The surface that the binder covered on this PepSY domain-containing protein from Paracoccaceae consisted of one face of a helix, a neighbouring strand and nearby loops. It offered charged side chains, hydrophobic patches and exposed backbone. The binder was an antibody Fv.

Target sequence: MKLRYIFPVALALSAGPALAERTPPAQALPLSEIVAGLEDRYDIHFIDEIEWDDDGYWEVELFTRDGAKVEIKVDPVTGKLHH

Starting design: VH: EVQLVQSGAEVKKPGESLKISCKGSGYSWTDPWIGWVRQMPGKGLEWMGIINVTDGSTRYSPSFQGQVTISADKSISTAYLQWSSLKASDTAMYYCARDDDDLIIFWEFDYWGQGTLVTVSS VL: QSVLTQPPSVSGAPGQRVTISCTGSSSNGGRFRFVHWYQQLPGTAPKLLIYGNSKRFSGVPDRFSGSKSGTSASLAITGLQSEDEADYYCQSRDSGSRHIVFGGGTKLTVL

The two are predicted to dock like this:
Amino acid sequence: MKLRYIFPVALALSAGPALAERTPPAQALPLSEIVAGLEDRYDIHFIDEIEWDDDGYWEVELFTRDGAKVEIKVDPVTGKLHH
Amino acid sequence: EVQLVQSGAEVKKPGESLKISCKGSGYSWTDPWIGWVRQMPGKGLEWMGIINVTDGSTRYSPSFQGQVTISADKSISTAYLQWSSLKASDTAMYYCARDDDDLIIFWEFDYWGQGTLVTVSS
Amino acid sequence: QSVLTQPPSVSGAPGQRVTISCTGSSSNGGRFRFVHWYQQLPGTAPKLLIYGNSKRFSGVPDRFSGSKSGTSASLAITGLQSEDEADYYCQSRDSGSRHIVFGGGTKLTVL
């Protein structure tokens, strides 16, 4: 367990801005909604990695059923593909 | 500016074939999805299907699967809607519309063509 | 089957607030996660007003707003004007079937 979570202290407004977006913002879409969007957009065989990136995005690595590797960053608030 | 320009109105007889077009401009890339939407006279909007203009991937509404063909030519940024044998019940306005390729989870249509009126009568 | 249900019509007087509802159902356990709203003025193509439940598209006045709670979404129009008289459609995608679905449309009359 990473100790950067201070559960009650980080309740609603304590996203530590000095720590470069260590956690998703309070207004972020649930990760389950982002994954559902990815499953809809790609014919996913499996997702190899979903990682919270220090620059404030979900970093996703997935493989399609035809064997293609897809690496993308997803804005957690908008669901927008990061370029 | 983003524009979708559709081919002109068509007057056809039952049994004739038809291919109408939707040409996009004012946006440069990536994987644009073009949807086709039917509006019968006095009725609402009906999604027919959607195509990725770049790789040709298509999805059809069950009501239109096997009834029309959706295709694209990425070299001219154009999507097509095509019937092999028109019926009088195909009389309608047909719109194309763009899904923003940066918004992978929403599937909204941000820009629409002006519409192509297809009239099929004996 | 996946359906987005809208009232057939709503009306309001100039300057008033109206709301248009959009309620989703799916027989296959799917969901409508994000609802979008379009305005279709008489004789014209639809145009996007609201996407992602509540986000205004570029150039749309702030008197148009959207919200969603559970299976029901709402478009609100405040400061109603005669040029708002149009048909309004909600649209979403059923997560189960992956199909795009339009609501049946709502005719707004400005009295």
């Amino acid at each position: 367990m990473k100790l950067r979570y201070i559960f009650p202290v980080a309740l609603a407004l304590s996203a530590g801005p000095a720590l470069a977006e260590r956690t998703p913002p309070a207004q972020a879409l649930p990760l389950s909604e982002i994954v559902a969007g990815l499953e809809d957009r790609y014919d996913i065989h499996f997702i190899d990695e979903i990682e919270w990136d220090d620059d404030g995005y979900w970093e996703v690595e997935l493989f399609t059923r035809d064997g293609a590797k897809v690496e993308i960053k997803v804005d957690p608030v908008t669901g927008k593909l990061h370029h | 500016e983003v524009q979708l320009v559709q081919s002109g109105a068509e007057v056809k007889k039952p049994g004739e074939s038809l291919k109408i077009s939707c040409k996009g401009s004012g946006y440069s890339w990536t994987d644009p999805w073009i949807g086709w939407v039917r509006q019968m006279p006095g009725k609402g909007l009906e999604w027919m299907g959607i195509i990725n203009v770049t790789d040709g991937s298509t999805r059809y509404s069950p009501s239109f699967q096997g009834q029309v063909t959706i295709s694209a030519d990425k070299s001219i940024s154009t999507a097509y809607l095509q019937w092999s044998s028109l019926k009088a019940s195909d009389t309608a306005m047909y719109y194309c519309a763009r899904d923003d390729d940066d918004l992978i989870i929403f599937w909204e249509f941000d820009y629409w063509g002006q519409g192509t009126l297809v009239t099929v009568s004996s | 089957q996946s359906v987005l249900t809208q009232p057939p019509s709503v009306s309001g007087a100039p300057g008033q607030r109206v709301t248009i509802s959009c309620t989703g159902s799916s027989s296959n356990g799917g969901r409508f996660r994000f609802v979008h709203w379009y305005q279709q003025l008489p004789g014209t193509a639809p145009k996007l007003l609201i996407y992602g439940n509540s986000k205004r598209f570029s150039g749309v006045p702030d008197r148009f707003s959207g919200s969603k709670s559970g299976t029901s979404a709402s478009l609100a129009i405040t400061g109603l004007q005669s040029e708002d008289e149009a048909d309004y459609y909600c649209q979403s995608r059923d997560s189960g079937s992956r199909h795009i679905v339009f609501g049946g449309g709502t005719k707004l009359t400005v009295l």

All structures and effects described here came from a structure prediction model, and real binding may differ. Heavy- and light-chain residues carry the prefixes H: and L:, target residues carry none, and numbering runs sequentially along each chain.

At the start, the third heavy-chain loop (CDR-H3) made most of the contacts, including a salt bridge from H:D99 to R41. Light-chain arginines paired with E33 and D40 on the same helix. Each mutant was built on the running best and compared with it.

The first mutant, H:D102M, replaced an aspartate that lay against K80, hydrogen-bonded to H83 and shared a backbone hydrogen bond with L81. Predicted binding was essentially unchanged, and the starting design stayed. Methionine kept the backbone bond and rested on L81 and H83, suggesting that the carboxylate was dispensable.

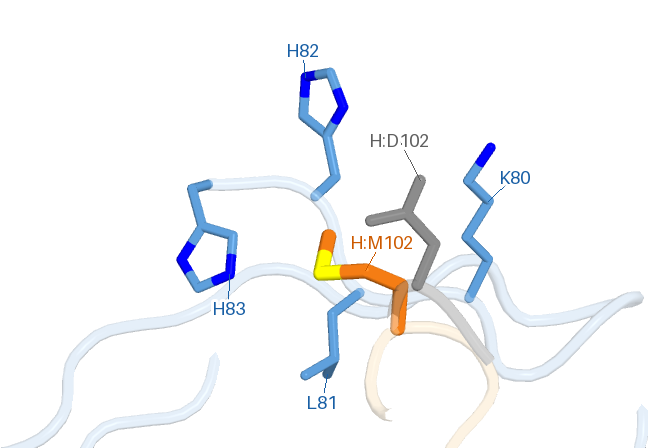
H:D102M beside K80, L81, H82 and H83, with the old side chain gray, the new one orange and target residues blue. Throughout, dashed lines are the polar contacts of just the one model drawn; the description keeps to bonds found in a majority of the models.

In H:I104R + H:F106Y + L:R98H, the original isoleucine had touched R41 and L81, the phenylalanine had touched T78, and the arginine had formed a salt bridge with D40. This was a comparable predicted binder and was not adopted. It could not be placed reliably on the target, so contacts offered no explanation.

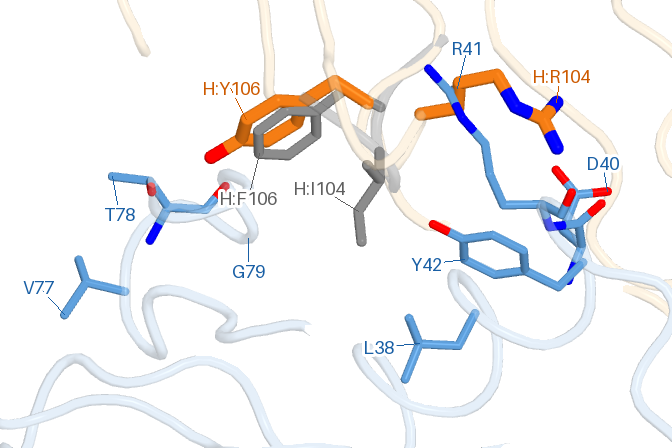
H:I104R + H:F106Y overlaid on the earlier pose, near D40, R41 and T78.

H:L103V + H:I104F + H:I105R altered consecutive hydrophobic residues that had met, respectively, K80, then R41 and L81, then G37 and G79. The result was a poorer predicted binder. Its placement was uncertain, leaving crowding or an ill-suited charge as conjectures only.

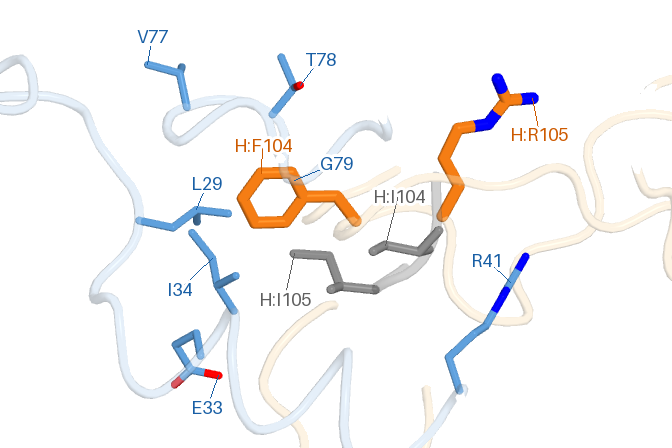
H:I104F + H:I105R overlaid on the earlier pose, near L29, I34, R41 and G79.

H:D101P + H:D102S exchanged two aspartates, one grazing R41 and the other engaging K80, L81 and H83. This mutant was a better predicted binder and became the running best. Serine hydrogen-bonded to K80 and preserved the L81 backbone bond, while proline only brushed R41 and L81. H:I104 gained contact with G37 and a backbone bond to G79, as H:I105 left both residues. Proline may have steadied a loop shape that paired well with the strand, though neither edit was tested alone.

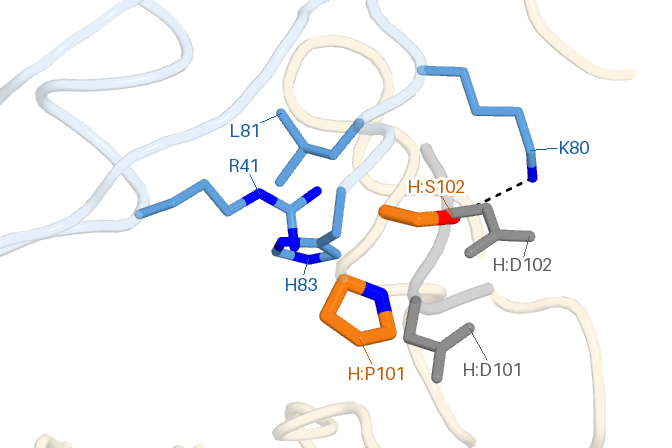
H:D101P + H:D102S with R41, K80, L81 and H83.

Next came H:W33F + H:I105F, at a tryptophan that skimmed D40 and R41 and an isoleucine that now rested on L29. The pair made a poorer predicted binder. H:F33 met R41 and H:F105 spread across L29, E33, I34, T78 and G79, but H:R59 lost its hydrogen bond to the D40 backbone. Removing the tryptophan may have cost more than the added packing returned.

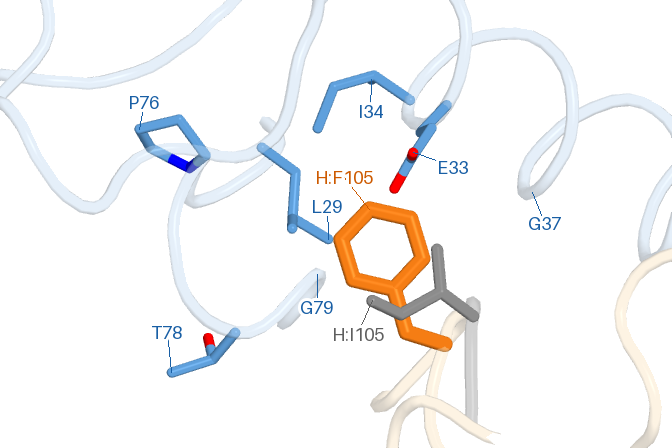
H:I105F among L29, E33, I34, T78 and G79.

H:G56S + H:S102P + L:R98K changed a glycine with no lasting target contact, the serine bonded to K80 and L81, and an arginine paired with D40. It was a poorer predicted binder than the running best. Lysine kept the salt bridge and H:S56 stayed clear, but proline made neither of the serine's bonds. Proline lacks both a hydroxyl and a backbone NH, which plausibly explained the loss.

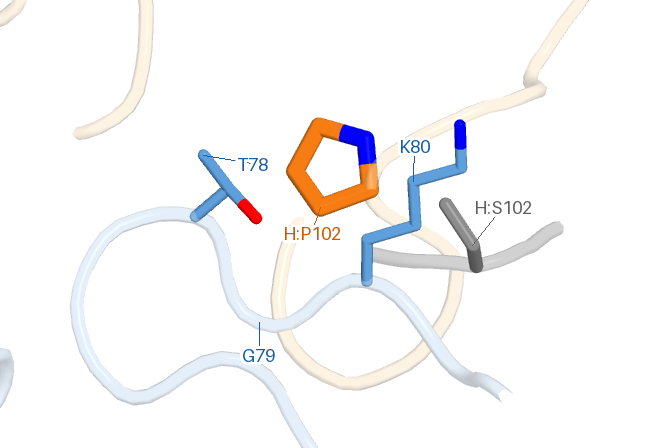
H:S102P near T78, G79 and K80, with the old binder overlaid on the new pose.

H:S102P + H:I104V edited the same serine along with an isoleucine that touched G37, L38 and L81 and, besides touching R41 and G79, bonded to both through its backbone. A far poorer predicted binder resulted. No dependable pose emerged, but the edits may have disrupted strand pairing and hydrophobic packing together.

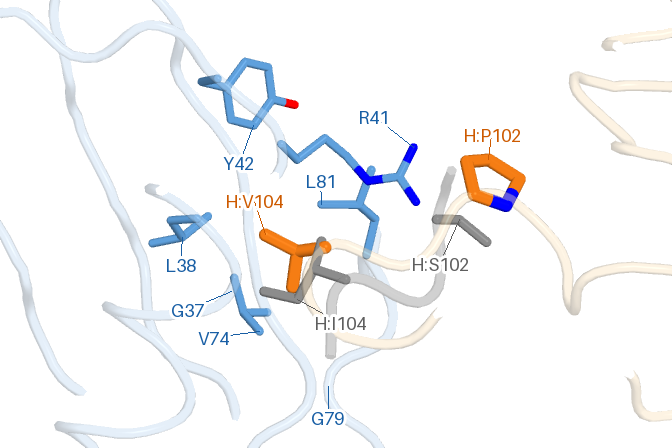
H:S102P + H:I104V with G37, L38, R41, G79 and L81.

In H:L103Y + H:I105F + L:K55N, the leucine had lain against K80 with its backbone bonded to R41, the isoleucine had touched L29, and the lysine had lacked a stable contact. The combination proved a better predicted binder, and all three edits were carried forward. Tyrosine kept the leucine's contacts and added T78. Phenylalanine covered L29, E33, I34, G37, T78 and G79, while L:F34 lost L29. A broad ring probably suited the space between helix and strand, although H:I105F had also appeared in a poorer mutant, so its companions mattered.

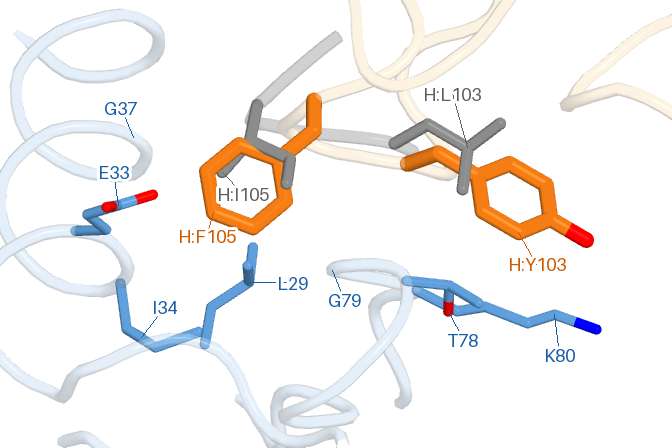
H:L103Y + H:I105F with L29, E33, I34, T78 and K80.

H:F105M + H:F106L replaced that wide-reaching ring and its neighbour, which sat on T78. This gave a poorer predicted binder. Methionine retained only L29, E33 and T78, leucine scarcely reached T78, and H:Y103 slipped off it. New light-chain contacts with L29 and E33 apparently did not compensate, perhaps because flexible methionine covered the surface less well than a flat ring.

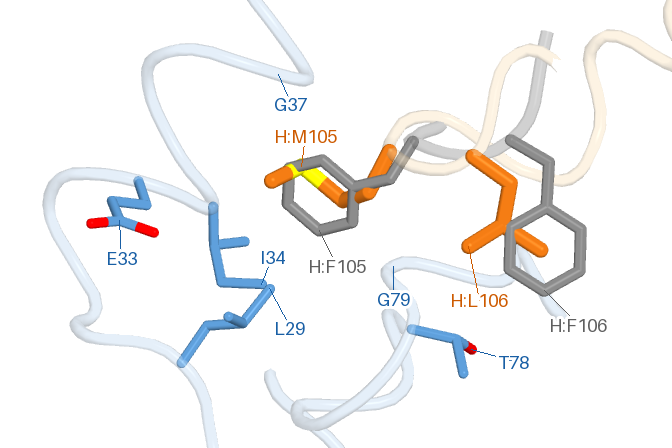
H:F105M + H:F106L with L29, I34, G37, T78 and G79.

The single edit H:F106V also replaced the phenylalanine on T78. It yielded a better predicted binder, which became the running best. Valine lay against D40 and R41 instead. The H:D100 backbone gained a bond to R41, H:S102 bonded to K80 again, and H:I104 reached I34. Lost were the bonds from H:R59 to D40 and H:I104 to R41, and the H:Y103 contact with T78. The compact, branched side chain seemingly let the loop resettle against the helix.

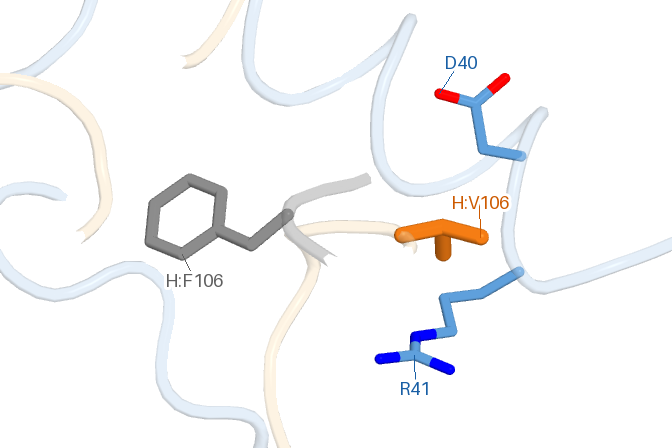
H:F106V beside D40 and R41, with the old binder overlaid on the new pose.

H:W107Y + L:F32G + L:S54I involved a tryptophan now just brushing R41 and two residues without persistent contacts. The mutant was a poorer predicted binder. Tyrosine still brushed R41, glycine grazed E33 and isoleucine met Q27, while L:R33 lost A36. These small changes explained little, though the two aromatics may have supported the binder's own loops.

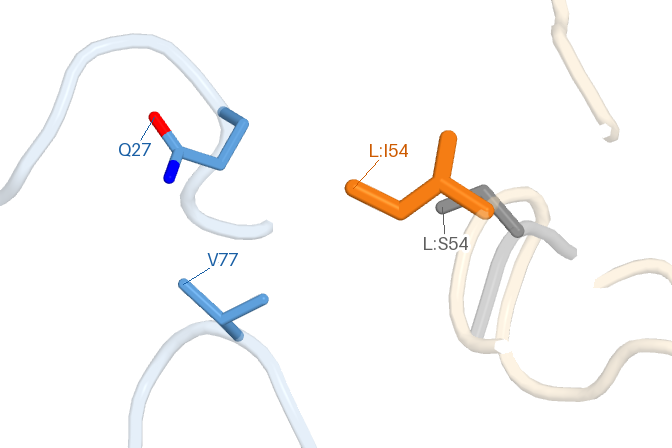
L:S54I with Q27 and V77.

With H:V53P + L:F34V, the edits fell on a valine with no regular target partner and a phenylalanine by then resting on L29 and E33. Together they produced a poorer predicted binder. The binder shifted, L:V34 took over A36 from L:R33, and H:F105 lost T78 and G79. Either edit might have caused the movement.

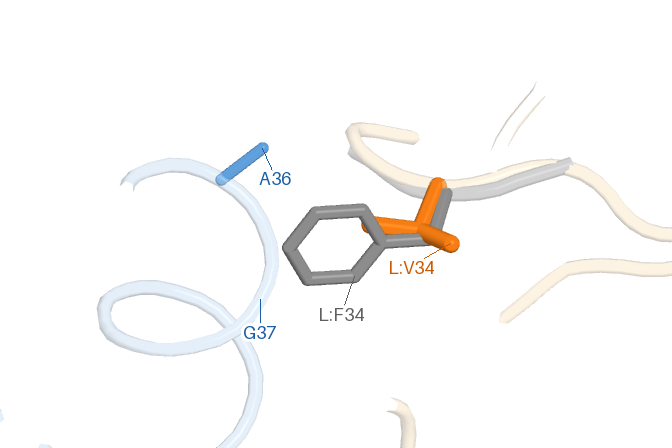
L:F34V near A36 and G37, with the old binder overlaid on the new pose.

L:F34V was then tried alone, again replacing the ring on L29 and E33. It too was a poorer predicted binder. Valine still touched both residues, and contacts were even gained elsewhere, so lost partners did not explain the result. The ring may have filled the space more fully or braced CDR-H3.

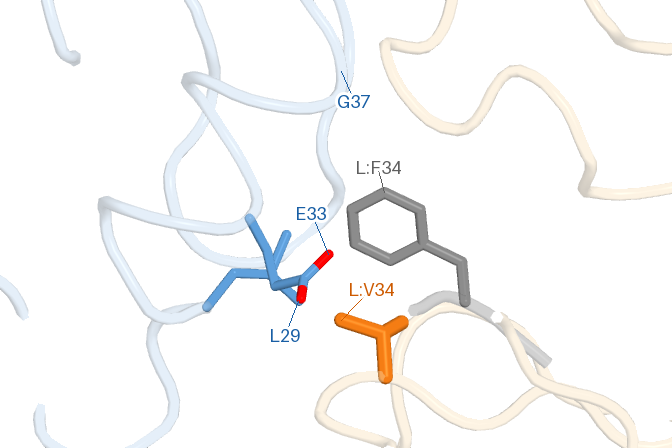
L:F34V with L29, E33 and G37.

H:V106Y + L:F34Q + L:G52W changed the valine on D40 and R41, the phenylalanine on L29 and E33, and a glycine grazing L29. This was a much poorer predicted binder. Tyrosine hardly reached R41, glutamine found no stable partner, and tryptophan lay on T78. Although H:R59 gained a salt bridge with D40, the bonds from H:S102 to K80 and from the H:F105 backbone to R41 disappeared. Added bulk may have displaced the loop, and polar glutamine probably suited L29 less well.

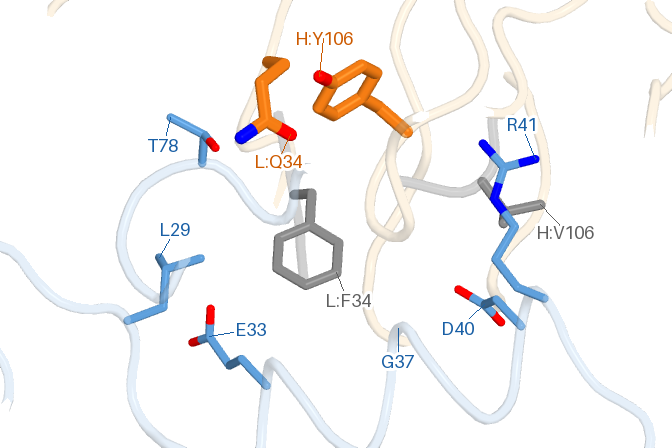
H:V106Y + L:F34Q with L29, E33, D40 and R41.

H:D99Y + H:S102K + L:N55M replaced the aspartate paired with R41, the serine bonded to K80 and L81, and an asparagine that now hydrogen-bonded to the V77 backbone. The outcome was a far poorer predicted binder. Tyrosine merely skimmed R41, lysine kept only the L81 backbone bond, and methionine rested on T78. R41 also lost backbone bonds from H:D100 and H:F105 while gaining one from H:P101. Removing polar partners and placing a positive charge near K80 were likely, but inseparable, causes.

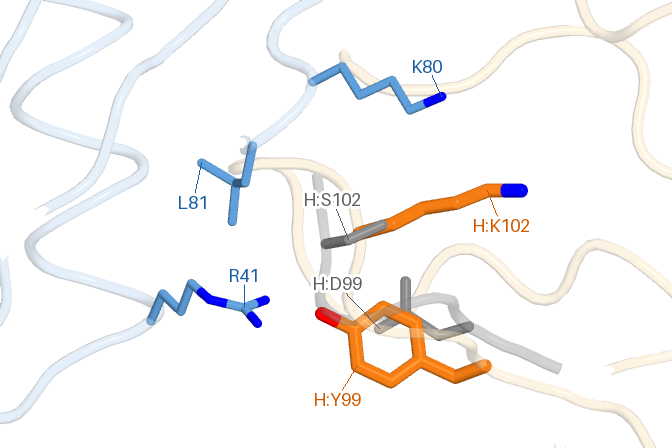
H:D99Y + H:S102K with R41, K80 and L81.

The overall best therefore carried H:D101P + H:D102S + H:L103Y + H:I105F + H:F106V + L:K55N. It was a far better predicted binder than the start, with a confidently modelled interface.

Final design: VH: EVQLVQSGAEVKKPGESLKISCKGSGYSWTDPWIGWVRQMPGKGLEWMGIINVTDGSTRYSPSFQGQVTISADKSISTAYLQWSSLKASDTAMYYCARDDPSYIFVWEFDYWGQGTLVTVSS VL: QSVLTQPPSVSGAPGQRVTISCTGSSSNGGRFRFVHWYQQLPGTAPKLLIYGNSNRFSGVPDRFSGSKSGTSASLAITGLQSEDEADYYCQSRDSGSRHIVFGGGTKLTVL

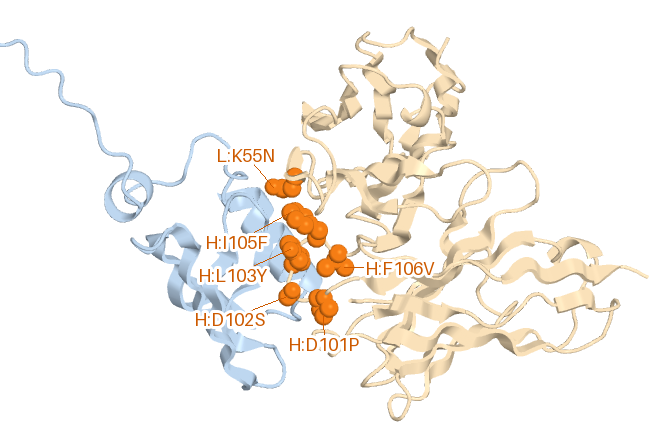
The final complex, with the target pale blue, the binder pale orange and side chains that differ from the start as orange spheres.

The predictions favored a binder that surrounded R41, with an acid at H:99 and backbone hydrogen bonds from H:100, H:103 and H:105. Along the strand they favored backbone pairing of H:102 with L81 and H:104 with G79, best achieved with proline at H:101 and a small polar serine at H:102 facing K80.

The preferred packing came from tyrosine at H:103 against K80, isoleucine at H:104 between helix and strand, phenylalanines at H:105 and L:34 around L29, and compact valine at H:106 against D40 and R41. L:R93 paired with D40, and L:N55 bonded to the V77 backbone. Of these preferences, only valine over phenylalanine at H:106 and the reverse at L:34 were isolated by single edits. On the weaker evidence of combined edits, the changes to avoid were proline or lysine at H:102, loss of the H:99 acid, a flexible or charged residue at H:105, and smaller replacements for the aromatics bordering the interface.